Engineer: The target is a Bacillales ferrous iron transporter FeoA-like domain-containing protein: MASTSCSLLRLQPGSTGSIHRIEGMNPILRRRLADLGVSEGVMIRLKGKGPFLGPITLECNGQLFAIRRKEASMIEVNVS

The starting antibody Fv, numbered sequentially along each chain, is: VH: QVQLVQSGAEVKKPGASVKVSCKASGYTFTSYDISWVRQAPGQGLEWMGVINYNGSTLYAQKLQGRVTMTTDTSTSTAYMELRSLRSDDTAVYYCARLHKYGLDVWGQGTTVTVSS VL: DIQMTQSPSSLSASVGDRVTITCRASEDDSIWVSWYQQKPGKAPKLLIYADDKLQTGVPSRFSGSGSGTDFTLTISSLQPEDFATYYCQQIDPPFTFGQGTKLEIK

A model of the two together, with the target as the first chain:
Amino acid sequence: MASTSCSLLRLQPGSTGSIHRIEGMNPILRRRLADLGVSEGVMIRLKGKGPFLGPITLECNGQLFAIRRKEASMIEVNVS
Amino acid sequence: QVQLVQSGAEVKKPGASVKVSCKASGYTFTSYDISWVRQAPGQGLEWMGVINYNGSTLYAQKLQGRVTMTTDTSTSTAYMELRSLRSDDTAVYYCARLHKYGLDVWGQGTTVTVSS
Amino acid sequence: DIQMTQSPSSLSASVGDRVTITCRASEDDSIWVSWYQQKPGKAPKLLIYADDKLQTGVPSRFSGSGSGTDFTLTISSLQPEDFATYYCQQIDPPFTFGQGTKLEIK
């Protein structure tokens, strides 16, 4: 099975990917994401992108939350 | 060639309004947002606001209530109108395209002078 | 609101010098920063976007970096055409500019 990886930031609204890697994120944000169940191998859905480079809305484990575009760029996902 | 061409210089009295145009060419107008930035004489750059092709806007808090930004997609033109002008609105006004996390193409600037 | 404070406000340097200009965000909100060059009477020109990405057509002597609240623009070997005013900008609403750094010939 072939899979591709890209930055979470590059997903289109409505798309999902499995988290491959999280790099460069400060410890406070990393802890917050872990509490939301965001970790390697977990499925994440991009729900929307705010206008004018605004926050990205995500869904993981049934929970909705938002992160900045720079934060999304630190999350690499596999899209199969 | 990607280009933003702005309307000419304006001289206004306090209390008047000014409307500056910014005509885009060389790219798909509806694919990118337009920011407006001004610069008073001898001063730094001040972000004024941003508009997308469908007319959604975000304005700098300082200017909320005095500024209106619009677009006309049929002519690939963005507009910025500033009302209730004061002498400290004297500045060069720029439009700029927002692309890849930066303002990558700028208009030539429009000088607006507000004097009694 | 995030404030972007540039330092220094002005700088004198000689051709060939390595120059570093700093932009500090008032909060660590995980923002990208862009850098612009402006010469008198001209519109600003984008140099660096997304902290460290070089804009097409910009000489490689320009580089950017960012960590936490501190962002830098570096010119590795100053050229005569680099004497200008430099601005950083937060690339996230409300898109705040720093106050500028004037780079002058020594």

Analyst: All structures and binding effects here come from computation, not measurement.

Engineer: Is light-chain Asp29→Gly/Ser30→Asp likely to make the binder stickier?

Analyst: No, likely about unchanged, so the starting design stays. In CDR-L1, Gly29 gives up aspartate's salt bridge and backbone hydrogen bond to target Arg68, but light-chain Glu27 picks up a bridge. Asp30 rests against target Lys70 and Met74, though near the like-charged Glu71. These changes may cancel.

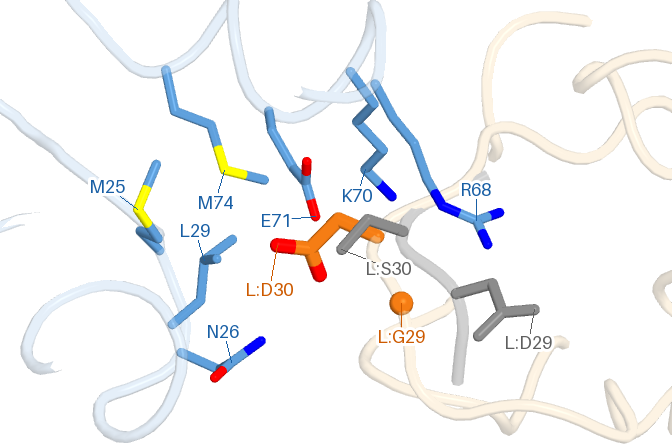
Light-chain Asp29→Gly/Ser30→Asp near target Arg68, Lys70, Glu71 and Met74, with old side chains gray, new ones orange and target residues blue. Here and below, any dashes link polar atoms that lie close in one sampled model; the text goes by what most predictions agree on, which may be fewer bonds.

Engineer: Is heavy-chain Ile51→Val with light-chain Asp29→Glu/Phe95→Glu bad news for binding?

Analyst: Yes, predicted binding suffers. Glu29 keeps the bridge to target Arg68, and heavy-chain position 51 stays peripheral. In CDR-L3, Phe95 lay against target Phe52, while Glu95 finds no lasting contact. Replacing a ring with a charge there is the likeliest cost.

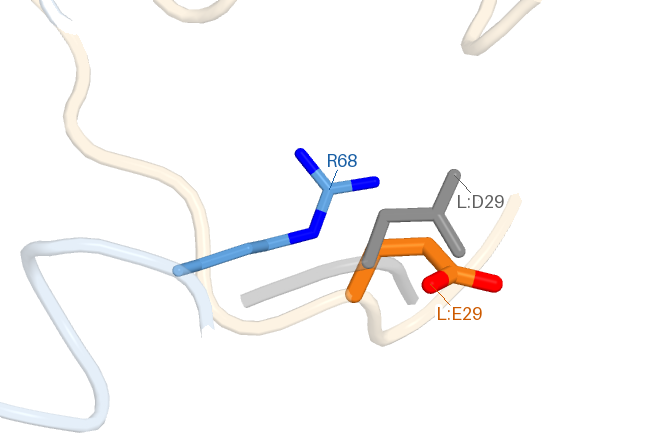
Light-chain Asp29→Glu beside target Arg68.

Engineer: Is light-chain Ile91→Leu/Phe95→His likely to gain or lose affinity?

Analyst: Likely to gain, and it becomes the best design so far. His95 keeps a ring against target Phe52 and adds a hydrogen bond to its backbone. Leu91 settles against target Leu53, which isoleucine only grazed, and light-chain Pro93 joins it. Either mutation could be responsible.

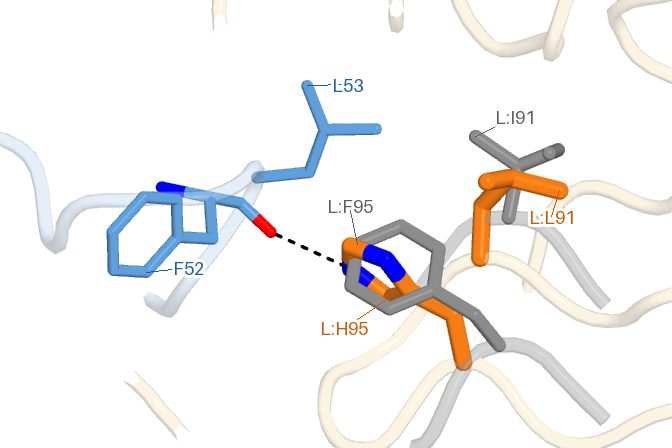
Light-chain Ile91→Leu/Phe95→His with target Phe52 and Leu53.

Engineer: Is heavy-chain Leu58→Ser with light-chain Glu27→Ile a gain, a loss or neutral?

Analyst: A large predicted loss, with no reliable binding arrangement. Leu58 in CDR-H2 covered target Phe52, and small, polar serine would probably leave that ring exposed. Ile27 also removes a negative charge near target Arg68.

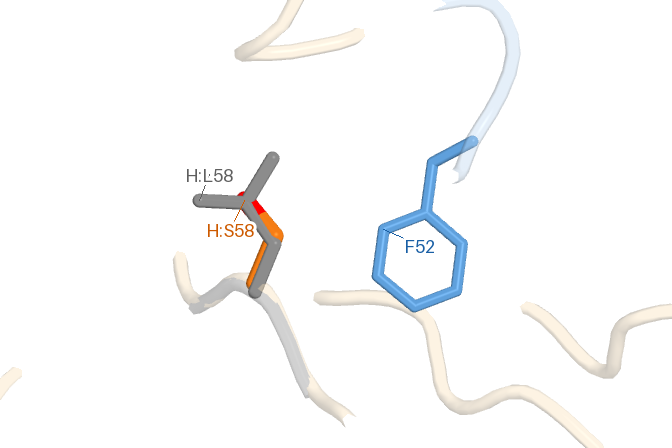
Heavy-chain Leu58→Ser near target Phe52, overlaid on the earlier design's pose.

Engineer: With heavy-chain Val50→Leu/Ile51→Phe and light-chain Asp29→Glu, does the binder become less sticky?

Analyst: Yes, far less sticky in the prediction. Leu50 still meets target Phe52, and Phe51 remains marginal. Position 29, whose aspartate hydrogen-bonds to target Asn26 in the best design so far, switches to a bridge with Arg68. The contacts don't explain the drop, though bulkier residues might strain CDR-H2.

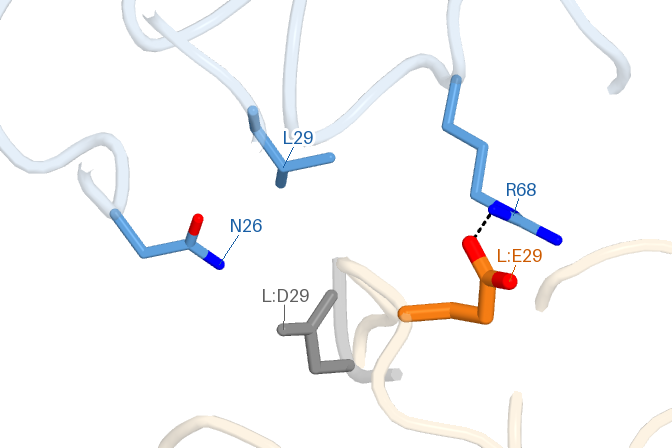
Light-chain Asp29→Glu with target Asn26 and Arg68.

Engineer: Is it true that heavy-chain Asp33→Gly/Val50→Phe/Tyr101→Phe would leave binding unaffected?

Analyst: No, predicted binding drops sharply, and the placement becomes uncertain. Asp33 and Val50 both bordered target Phe52, so removing one side chain and enlarging the other may deform its pocket. Position 101, which lay against target Leu53, also loses its hydroxyl.

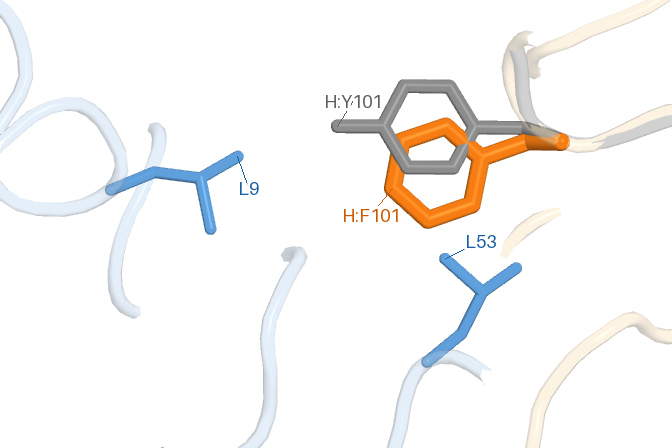
Heavy-chain Tyr101→Phe with target Leu9 and Leu53, overlaid on the earlier design's pose.

Engineer: Is light-chain Asp29→Asn/Ser30→Gly/His95→Gly likely to make it stickier?

Analyst: No, likely far less sticky, with no dependable model of the complex. The original residues hydrogen-bonded to target Asn26, Glu71 and the Phe52 backbone, respectively. The glycines remove two of those side chains, including a ring against Phe52, and may loosen both loops.

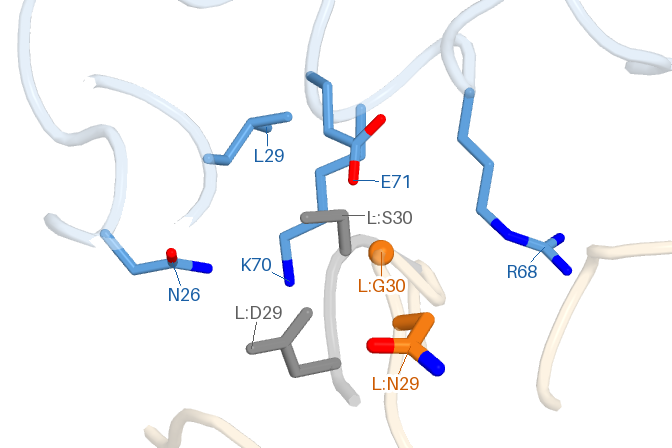
Light-chain Asp29→Asn/Ser30→Gly near target Asn26, Arg68, Lys70 and Glu71.

Engineer: Is heavy-chain Asp33→Ile with light-chain Ile31→Lys/His95→Arg bad news?

Analyst: Yes, predicted binding suffers badly. Ile33 still touches target Phe52, but Arg95 loses histidine's hold on it. Lys31 keeps the backbone hydrogen bond to target Lys70 while bringing positive charge beside Arg68, probably a repulsion. Light-chain Asp92 loses its Arg68 bridge, and Leu91 and Pro93 leave target Leu53.

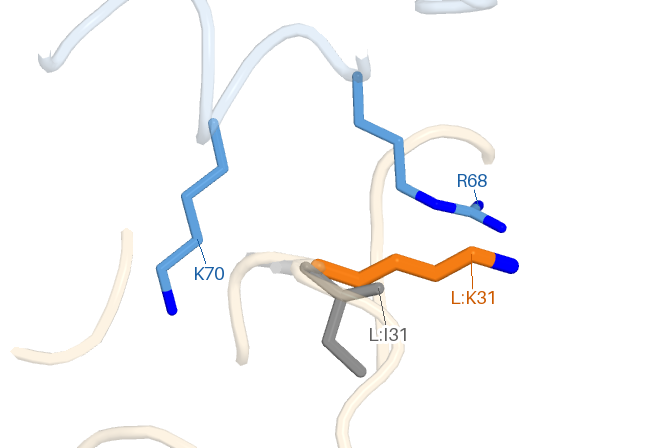
Light-chain Ile31→Lys beside target Arg68 and Lys70.

Engineer: Assess heavy-chain Asp33→Thr with light-chain Leu91→Ile for affinity.

Analyst: Likely to lose a great deal. Both positions keep their partners, target Phe52 and Leu53, but light-chain Asp92 again loses its bridge to target Arg68. Branching closer to the backbone may shift the loops, although the contacts hardly explain so large a fall.

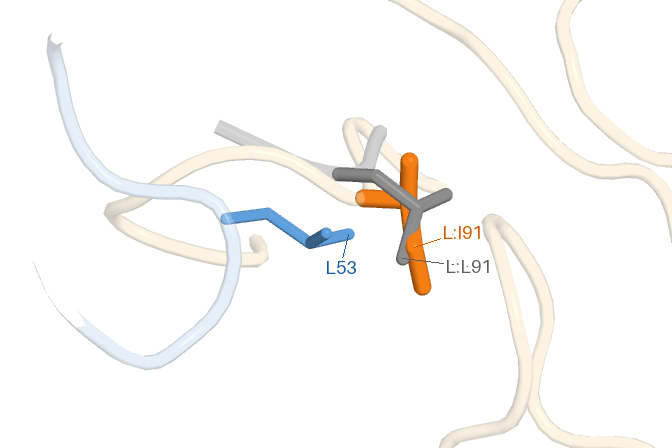
Light-chain Leu91→Ile beside target Leu53.

Engineer: Label heavy-chain Asn52→Lys/Ser56→Phe/Tyr101→Phe as gain, loss or neutral.

Analyst: A steep predicted loss, leaving no trustworthy pose. Asn52 lay against target Phe52, Ser56 skimmed it, and Tyr101 met target Leu53. A long, charged lysine may fit the pocket poorly, but the three effects can't be separated.

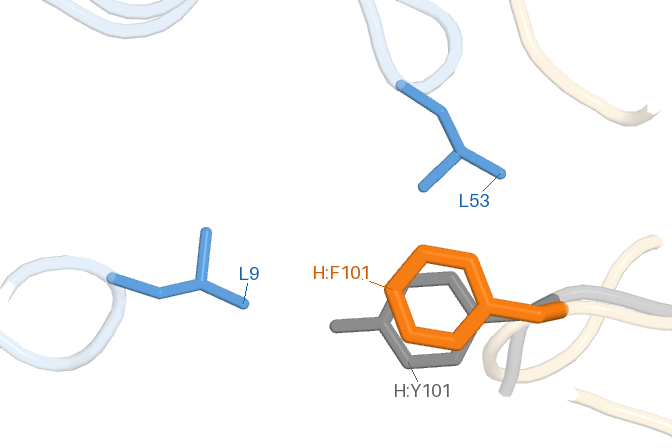
Heavy-chain Tyr101→Phe with target Leu9 and Leu53, overlaid on the earlier design's pose.

Engineer: Does light-chain Asp29→Gly/Ser30→Asp/Ile31→Val make the binder less sticky?

Analyst: No, it is predicted to be stickier and becomes the best design so far. Gly29 gives up the hydrogen bond to target Asn26. Asp30 adds contact with target Lys70 and Met74 and makes a backbone hydrogen bond with Glu71, despite their like charges. Val31 preserves the backbone bond to Lys70. The first two mutations were neutral earlier, so valine or the changed CDR-L3 may make the difference.

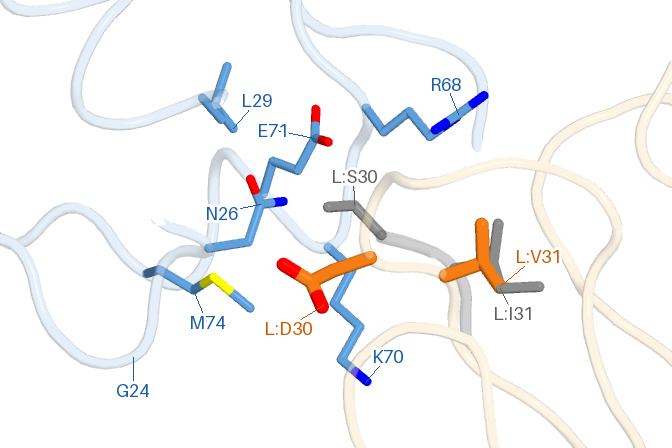
Light-chain Ser30→Asp/Ile31→Val near target Asn26, Lys70, Glu71 and Met74.

Engineer: Would heavy-chain Ser56→Trp/Tyr101→Arg leave binding unaffected?

Analyst: Yes, essentially unaffected in the prediction, so neither is kept. Trp56 reaches target Pro51, where serine only brushed Phe52. Arg101 takes tyrosine's place against target Leu53, suggesting that this CDR-H3 position needs no ring.

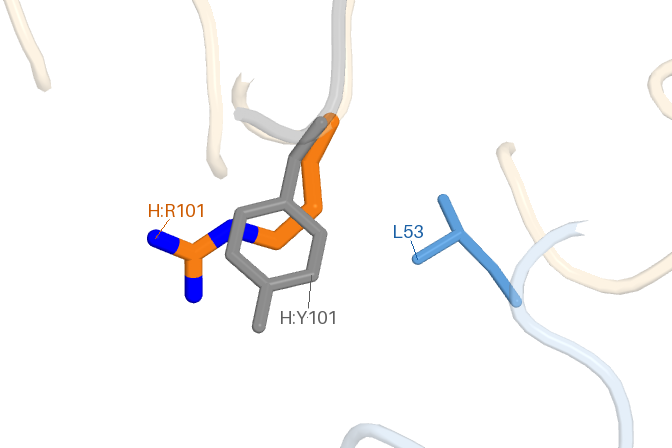
Heavy-chain Tyr101→Arg beside target Leu53.

Engineer: Is heavy-chain Val50→Leu with light-chain Trp32→Asp likely to be stickier?

Analyst: No, likely much less sticky, and no convincing complex emerges. Trp32 spread across target Arg69, Lys70 and Ser73, a helical surface that little aspartate can hardly cover. Leu50, beside target Phe52, also appeared in an earlier large loss and may share the blame.

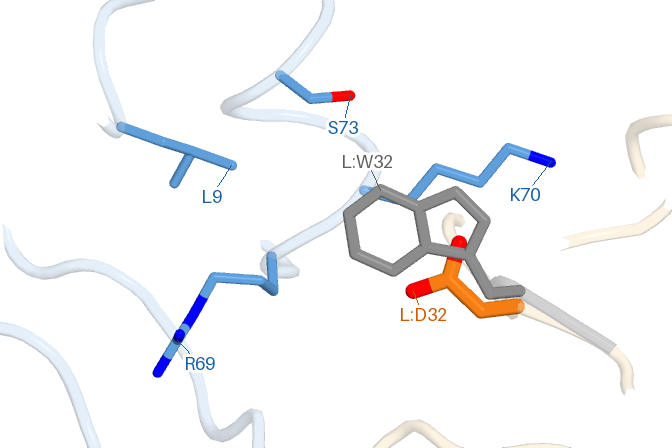
Light-chain Trp32→Asp with target Leu9, Arg69, Lys70 and Ser73, overlaid on the earlier design's pose.

Engineer: Is heavy-chain Leu98→Ile with light-chain Asp92→Lys bad news?

Analyst: Yes, predicted binding suffers greatly, with the pose left in doubt. Asp92 formed a salt bridge with target Arg68, which lysine would probably repel. Ile98 also reshapes a side chain that lay against target Leu53.

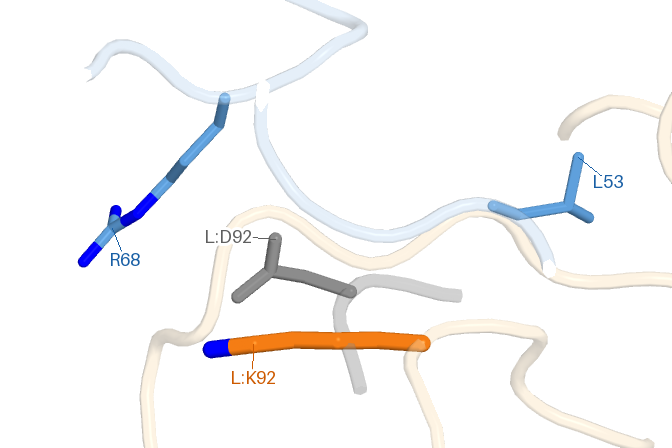
Light-chain Asp92→Lys near target Leu53 and Arg68.

Engineer: Is heavy-chain Asn54→Arg/His99→Ser/Tyr101→Arg likely to gain or lose affinity?

Analyst: Likely to gain, making it the best design so far. Position 54 stays clear of the target, Ser99 just grazes target Leu53, and Arg101 drops tyrosine's contact with it. In the light chain, Trp32 gains target Leu9 and Asp30 rests against Glu71, while Asp28 loses a backbone hydrogen bond to Arg68. The mutated residues' contacts don't explain the gain, so it may be indirect.

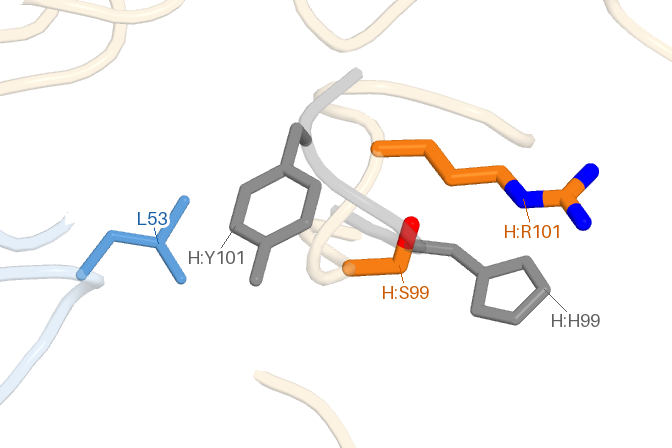
Heavy-chain His99→Ser/Tyr101→Arg near target Leu53.

Engineer: Is heavy-chain Thr57→Glu/Lys100→Thr with light-chain Asp92→Glu a gain, a loss or neutral?

Analyst: Neutral by prediction, so it isn't kept. Both heavy-chain positions stay at the margins. Glu92 loses the salt bridge but still touches target Arg68 and reaches Pro55, so that bridge seems dispensable in this setting.

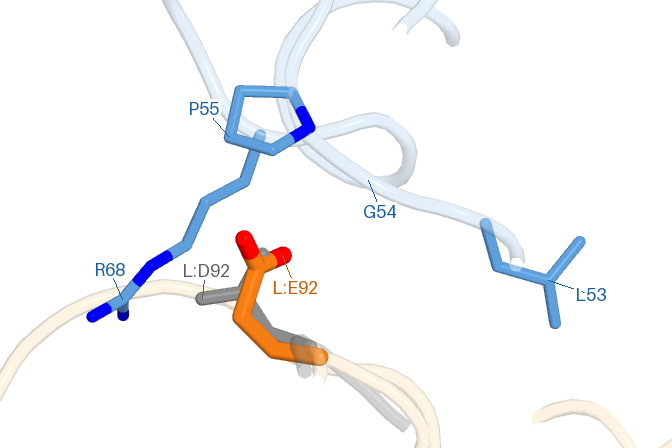
Light-chain Asp92→Glu near target Pro55 and Arg68.

Engineer: Which design is best overall?

Analyst: The one carrying light-chain Asp29→Gly/Ser30→Asp/Ile31→Val/Ile91→Leu/Phe95→His and heavy-chain Asn54→Arg/His99→Ser/Tyr101→Arg. It is predicted to bind far better than the start, with a confidently modelled interface.

Its sequence is: VH: QVQLVQSGAEVKKPGASVKVSCKASGYTFTSYDISWVRQAPGQGLEWMGVINYRGSTLYAQKLQGRVTMTTDTSTSTAYMELRSLRSDDTAVYYCARLSKRGLDVWGQGTTVTVSS VL: DIQMTQSPSSLSASVGDRVTITCRASEDGDVWVSWYQQKPGKAPKLLIYADDKLQTGVPSRFSGSGSGTDFTLTISSLQPEDFATYYCQQLDPPHTFGQGTKLEIK

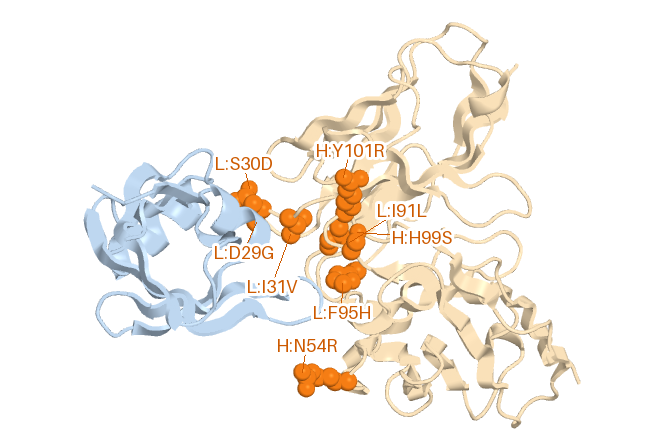
The final complex, with the target pale blue, the binder pale orange and side chains that differ from the start as orange spheres.

Engineer: What does this target want from a binder?

Analyst: The predictions favor a snug pocket for its Phe52–Leu53 loop. Modestly sized heavy-chain Asp33, Val50, Asn52, Leu58 and Leu98 surround Phe52, while light-chain His95 supplies a ring and a hydrogen bond. Nonpolar light-chain Leu91 and Pro93 cover Leu53.

Around target Arg68 and Lys70, they favor acidic light-chain residues: Glu27 and Asp92 for the arginine, Asp51 for the lysine. Light-chain Asp30 and Val31 hydrogen-bond along that helix, and Trp32 provides a broad aromatic face.

They disfavor variants that enlarge heavy-chain Val50, replace heavy-chain Asp33, Asn52 or Leu58, remove the rings at light-chain 32 or 95, or put lysine beside target Arg68. Every variant combines mutations, so each single-position preference remains an inference.